The target is large ribosomal subunit protein eL14 from Methanothermobacter thermautotrophicus: MAAIEVGRVCVKTAGREAGENGVILDIIDKNFVEVVGVNVKNRRCNVSHLEPTENKIELKSDDIEEIKKELESLE

The starting design is an 82-residue minibinder: SLEGLSVEELKALHSFYLSAVVSGELDAKKMSKEERRAFVRTAKELIVQFKRSGVEDYSYYKMNAEMLIYDYRPEGEEEENQ

Folding the sequences together gives this model.
Amino acid sequence: MAAIEVGRVCVKTAGREAGENGVILDIIDKNFVEVVGVNVKNRRCNVSHLEPTENKIELKSDDIEEIKKELESLE
Amino acid sequence: SLEGLSVEELKALHSFYLSAVVSGELDAKKMSKEERRAFVRTAKELIVQFKRSGVEDYSYYKMNAEMLIYDYRPEGEEEENQ
């Protein structure tokens, strides 16, 4: 199944953003990653609150708006 | 108030809240704004008490509580530098 890694598309499982897709931008440590999505604010998230999907995005730049557009195309 | 709780009691409460979040027992979409504010206040107090306790891995507990603060804070009440 899908691994927790940079570019992995995940679903937030808890909080007010539950059900929204986000992509992992950076691995902070074994417990935390940085995530951003169309409806997910760019911030650190606990990996236990993320469900990885089979989709992965190749992050060519740090442009958040480009990343969000790529996420929308997977919908 | 969480004053007077031991490190072990603080860890137990922290674990209880994280479990309730994962299980859906604390569903932000079903909670009132006042319930969400109260939970956020508790999460902020957990950070304060963990820091005072000198707990090992304070950054782990702090980061989880900050995540809960963001996830449960009513929309429009966010602090920009958090």

The site on the target spans several strands and the loops beside them. Much of it is basic, with K12, K41, R43 and R44, plus R16 in a loop running through A14, G15 and E17. I28 and F32 offer some hydrophobic surface, while N31, N46, S48 and H49 supply polar groups. All the structures and binding effects below are computed, and none has been measured.

The starting design, which has no reliable modelled position on the target, is the first working design. The first candidate swaps K to A at position 33, in binder helix 2, where no contacts can be assigned to the lysine. The prediction: probably a worse binder. The alanine version has no settled position either, so contacts can't explain the result, and K33 stays.

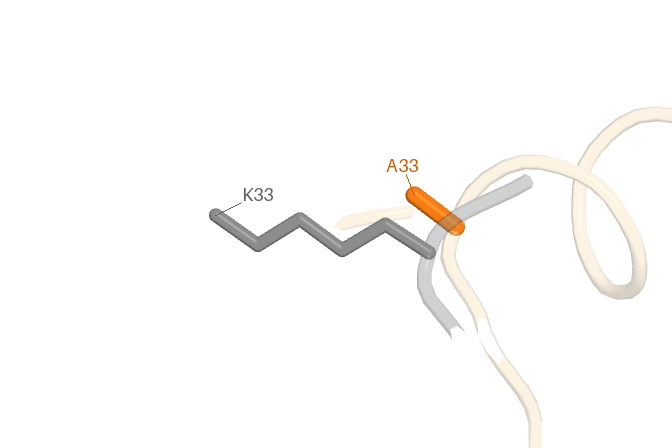
K to A at binder position 33, with the old side chain gray and the new one orange; target residues are blue in close-ups, but none is near enough to draw here. These views use one predicted model apiece and draw its polar contacts as dashes; the description keeps to bonds found in a majority of the models.

Next is N to Q at position 64, in helix 3, again with no trustworthy contacts for the old residue. In silico, affinity declines relative to the working design. Glutamine carries the same amide one carbon farther out, but without a dependable model of the complex there is no telling why that hurts. N64 stays.

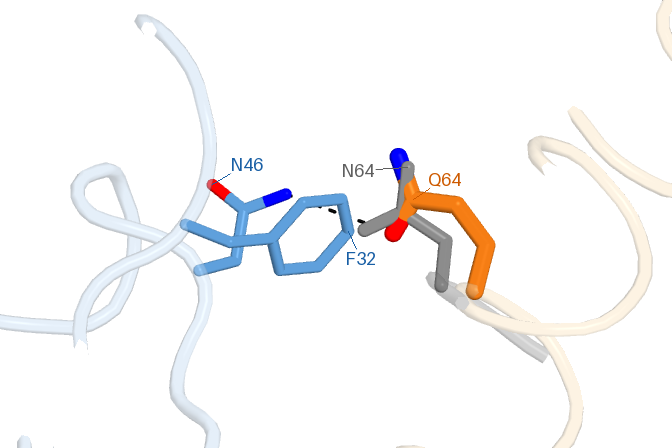
N to Q at binder position 64, with target F32 and N46.

Farther along helix 3, Y to E at position 70 trades an aromatic ring, its partners unknown, for an acid. Modelled against the target, this candidate shows about the same affinity. Its placement is still uncertain, and the tyrosine is kept.

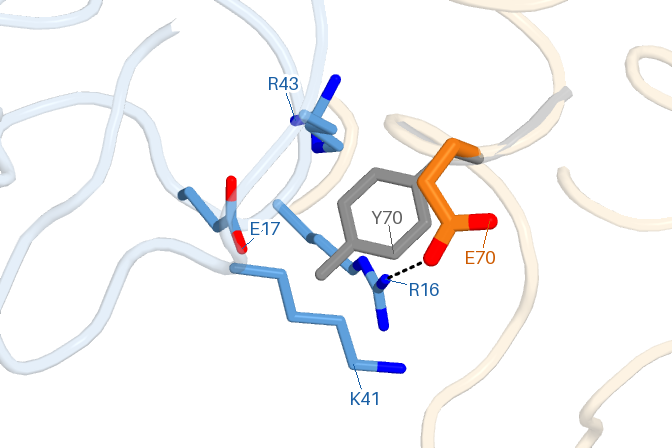
Y to E at binder position 70, with target R16, E17, K41 and R43.

M to V at position 67, also in helix 3, replaces a flexible methionine of unknown contacts with a short, branched hydrophobic residue. Set against the working design, it is predicted to be roughly equivalent. No clear binding arrangement emerges, and the swap is dropped.

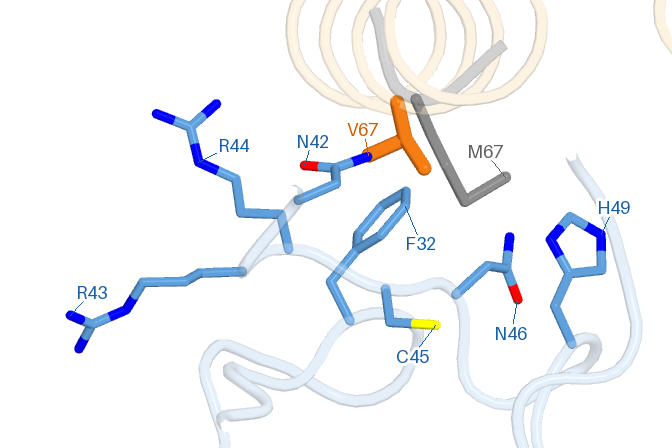
M to V at binder position 67, with target residues including R43, C45, N46 and H49.

M to E at position 67 replaces that same methionine with an acid. Predicted recognition of the target is far better, and the binder now takes up a well-defined position. Its E67 forms salt bridges with target K12 and R43, lies against C45, N46 and H49, and hydrogen bonds to H49 and the backbone of N46. The likely reason is that this spot offers positive charges and hydrogen bond donors, which a carboxylate can satisfy and neither methionine nor valine can. This becomes the working design.

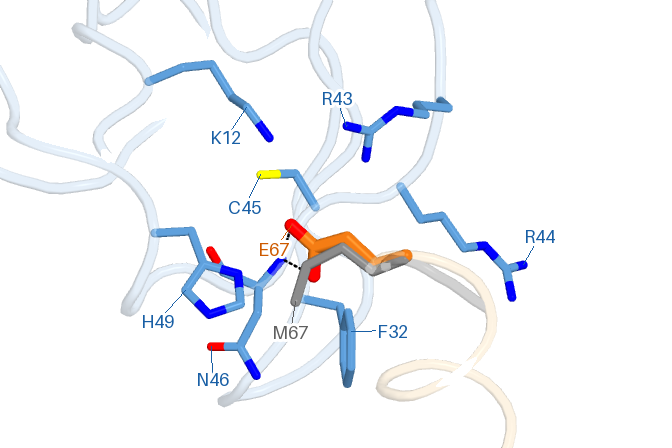
M to E at binder position 67, with target residues including K12, R43, C45, N46 and H49.

Next door, L to H at position 68 changes a leucine that only grazes target H49. The computed verdict is a worse binder. The histidine grazes H49 too, and binder V22 picks up contact with target S48, but binder E67 loses both salt bridges and N64 comes away from target F32. The harm thus seems indirect, with the more polar ring perhaps changing how helix 3 sits. L68 stays.

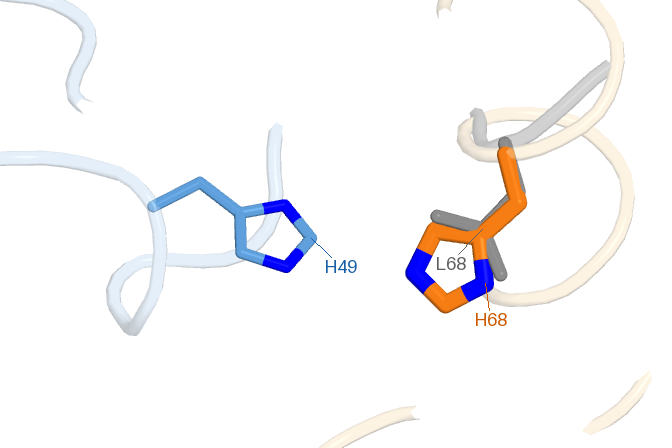
L to H at binder position 68, with target H49.

A to F at position 28 enlarges a binder loop residue that rests on target G15. In silico, affinity is on par with the working design. The ring reaches target R16 as well as G15, and binder R73 gains a backbone hydrogen bond to R16. Meanwhile binder K29 loses its hydrogen bond to target A18, and binder Y60 and N64 lose contact with target F32. The gains and losses plausibly cancel, and the swap is not adopted here.

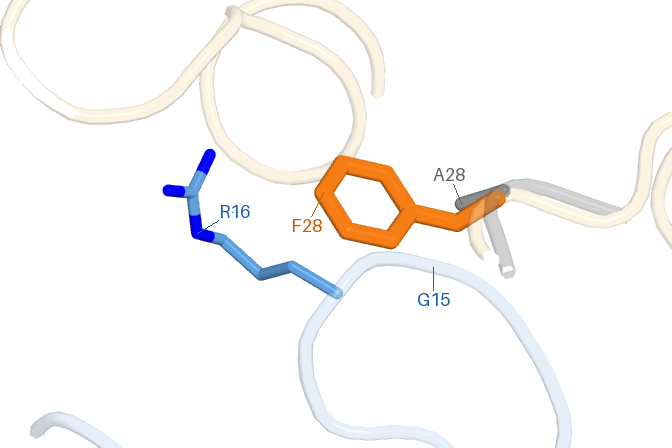
A to F at binder position 28, with target G15 and R16.

In helix 1, V to N at position 22 alters a valine that just brushes target S48 and H49. Modelled against the target, the candidate gains affinity. The asparagine hydrogen bonds to H49, which suggests that an amide suits this polar edge better than a small hydrocarbon does. The gain comes even though binder R36 now sits near the similarly charged target R16. N22 joins E67 in the working design.

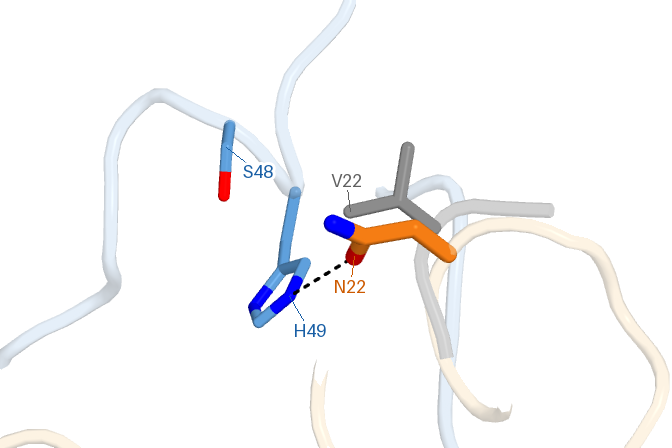
V to N at binder position 22, with target S48 and H49.

K to Y at position 29 replaces a loop lysine that hydrogen bonds to the backbone of target A18. Compared with the working design, the prediction comes out about even. Tyrosine keeps that bond, adds one to the backbone of target R16 and leans on both residues, while binder R36 no longer crowds R16. The contacts look more favorable and don't explain the flat result. K29 stays.

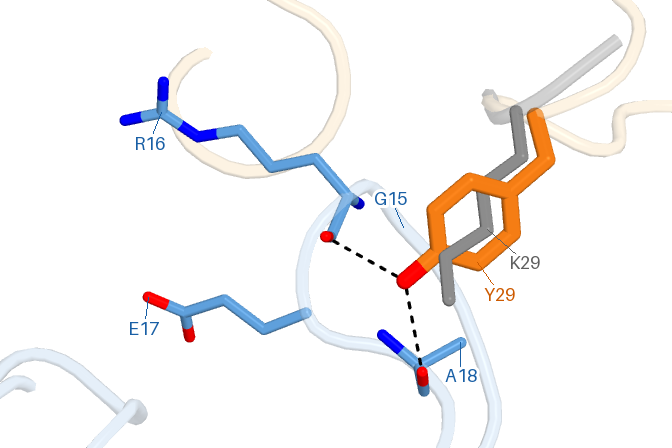
K to Y at binder position 29, with target G15, R16, E17 and A18.

Y to E at position 70 now returns on the current working design. Here the tyrosine lies across target R16, E17, K41 and R43, hydrogen bonds to the first two, and also holds R16 through its backbone. With the swap, predicted recognition is essentially unchanged. Glutamate keeps the backbone bond and forms salt bridges with target R16 and K41; binder E79 also pairs with K41, and binder A28 and R73 touch R16. However, the ring's packing against R16 and E17 is gone, and the new acid sits near the negative E17, which may offset the added attraction. Y70 stays.

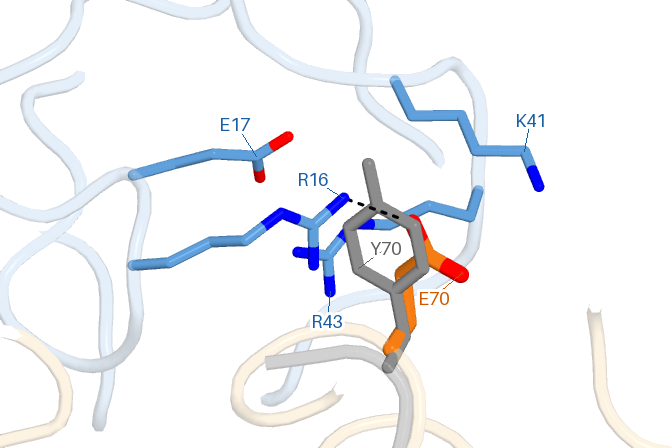
Y to E at binder position 70, shown beside target R16, E17, K41 and R43.

The next candidate makes three swaps together: L to D at position 18, A to F at position 28 and A to L at position 43. Beforehand, binder L18 in helix 1 skims target H49, A28 rests on target G15, and A43 in helix 2 has no lasting contact with the target. The prediction for the trio: a better binder.

Binder D18 hydrogen bonds to target H49, F28 covers target G15 and R16, and L43 still has no steady partner. Binder L68 now presses on H49, and the backbones of binder E67 and R73 bond to target R43 and R16 respectively. In exchange, binder V21 and N22 let go of H49, and K29 lets go of target A18. Aspartate may be the better partner for the histidine, but no single swap can take the credit, and F28 alone was neutral on an earlier design. All three are carried forward.

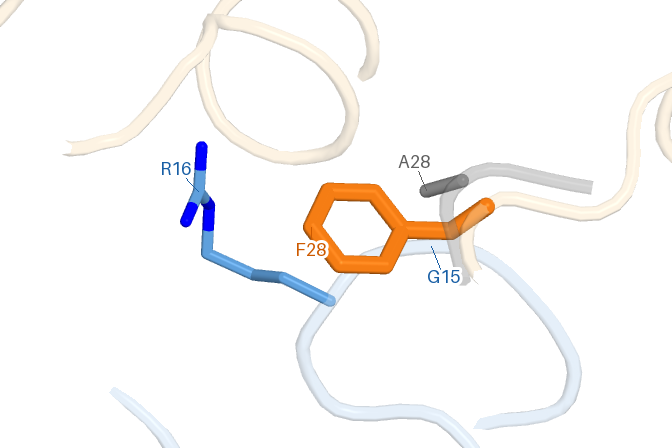
A to F at binder position 28, one of the three swaps, with target G15 and R16.

Back in helix 3, M to W at position 63 changes a methionine lying against target F32 and R44. In silico, affinity improves over the working design. Tryptophan keeps both contacts and extends to target I28, and binder E66 gains a salt bridge with R44. The broad indole ring probably covers this hydrophobic patch more fully than the slender methionine does. W63 goes into the working design.

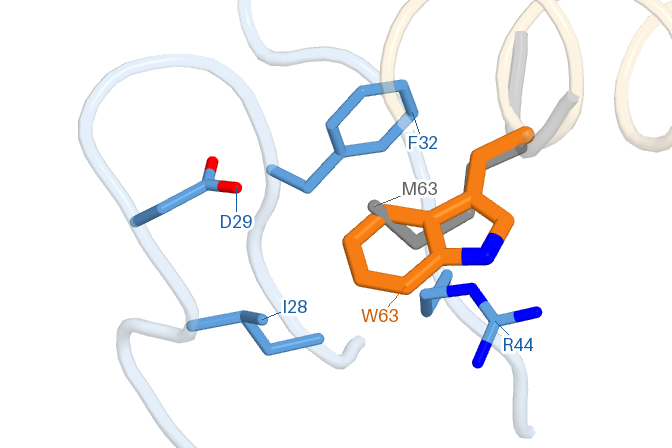
M to W at binder position 63, with target I28, D29, F32 and R44.

F to Y at position 28 adds a hydroxyl to the ring that covers target G15 and R16. Modelled against the target, it brings no real change in affinity. Tyrosine covers the same residues, so the hydroxyl appears to add little. Elsewhere, binder Y70 gains hydrogen bonds to target R16 and E17, while binder E67 loses its bridge to target K12, R73 loses its bond to target R16, and binder K62 approaches the positive target R44. F28 stays.

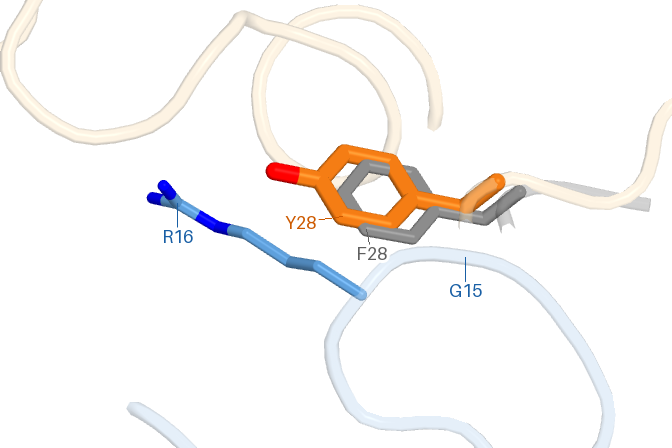
F to Y at binder position 28, with target G15 and R16.

R to L at position 73 alters a loop residue whose backbone hydrogen bonds to target R16. Next to the working design, the candidate is predicted to be slightly worse. The backbone bond survives, as it needs no particular side chain. Binder E66 loses its salt bridge with target R44 while binder E79 gains one with target K41, so the contacts give no clear reason for the small drop. R73 stays.

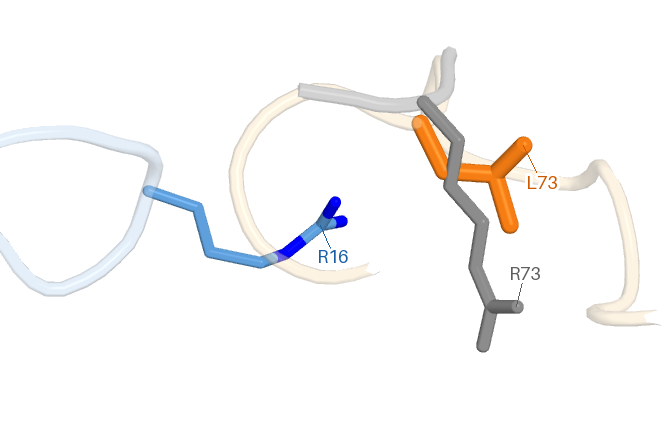
R to L at binder position 73, with target R16.

Y to G at position 72 removes a side chain at the end of helix 3 that sits against target G15. Predicted recognition of the target is far poorer. Glycine makes no lasting contact, binder F28 loses both target G15 and R16, and binder E66 loses its bridge to target R44. New contacts from binder N22 to target A14 and H49 don't make up for it. The tyrosine likely both covers the target loop and helps hold F28 there, and glycine may also loosen the helix. Y72 stays.

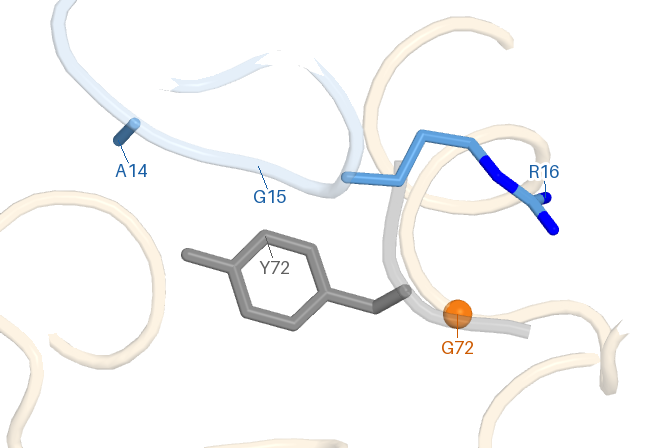
Y to G at binder position 72, with target A14, G15 and R16.

E to Y at position 75 replaces a loop glutamate that forms a salt bridge with target R16. The computed verdict is a roughly neutral change. Tyrosine makes only glancing contact with R16, but binder E79 takes over the salt bridge, so this acidic tail seems able to supply a substitute partner. E75 stays.

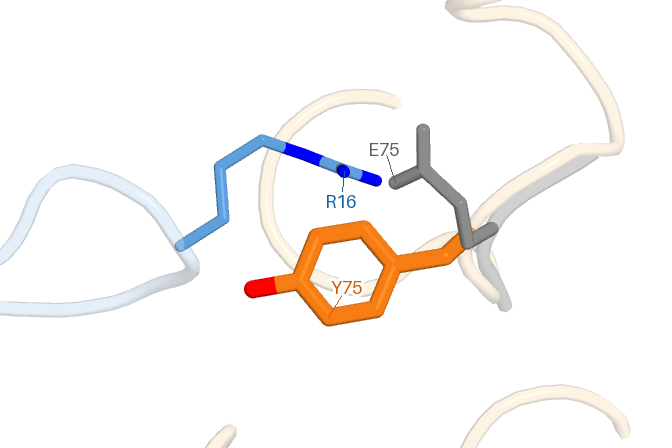
E to Y at binder position 75, with target R16.

The best design overall is the one that gained W63. It differs from the start by D18, N22, F28, L43, W63 and E67, has a confidently modelled interface, and is predicted to bind far better than the starting design.

Its sequence is: SLEGLSVEELKALHSFYDSAVNSGELDFKKMSKEERRAFVRTLKELIVQFKRSGVEDYSYYKWNAEELIYDYRPEGEEEENQ

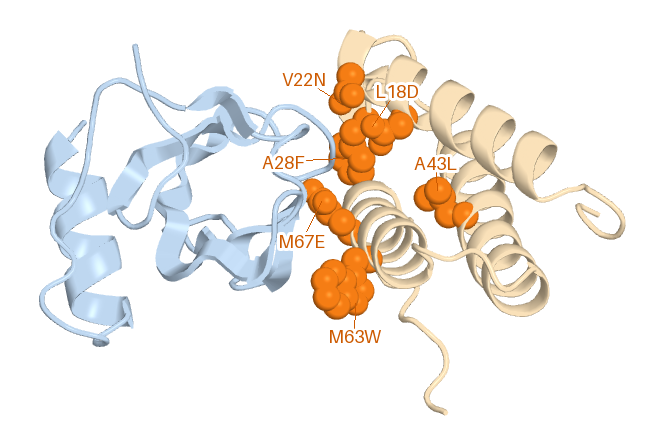
The whole final complex, with the target pale blue, the binder pale orange and the side chains that differ from the start as orange spheres.

For this target, the predictions favor an interface carried by helix 3, with acids facing the basic strands. The clearest preference is glutamate at binder position 67, reaching target K12, R43, N46 and H49. Binder D71 also pairs with target K12 and R43, and E66 with target R44, though neither acid was varied. Aromatic rings flank these charges: tryptophan at 63 on target I28 and F32, and tyrosine at 72 over target G15. Helix 1 appears to do best offering target H49 a polar partner, from asparagine at 22 or from aspartate at 18, the latter tested only in combination.

The predictions argue against glycine at 72 most strongly, and against leaving methionine or valine at 67. They also disfavor histidine at 68, glutamine at 64, probably alanine at 33 and, slightly, leucine at 73. Binder positions 28, 29, 70 and 75 tolerate the swaps tried, and extra contacts or charge there bring no predicted gain on their own, so even on this basic surface an acid needs the right position.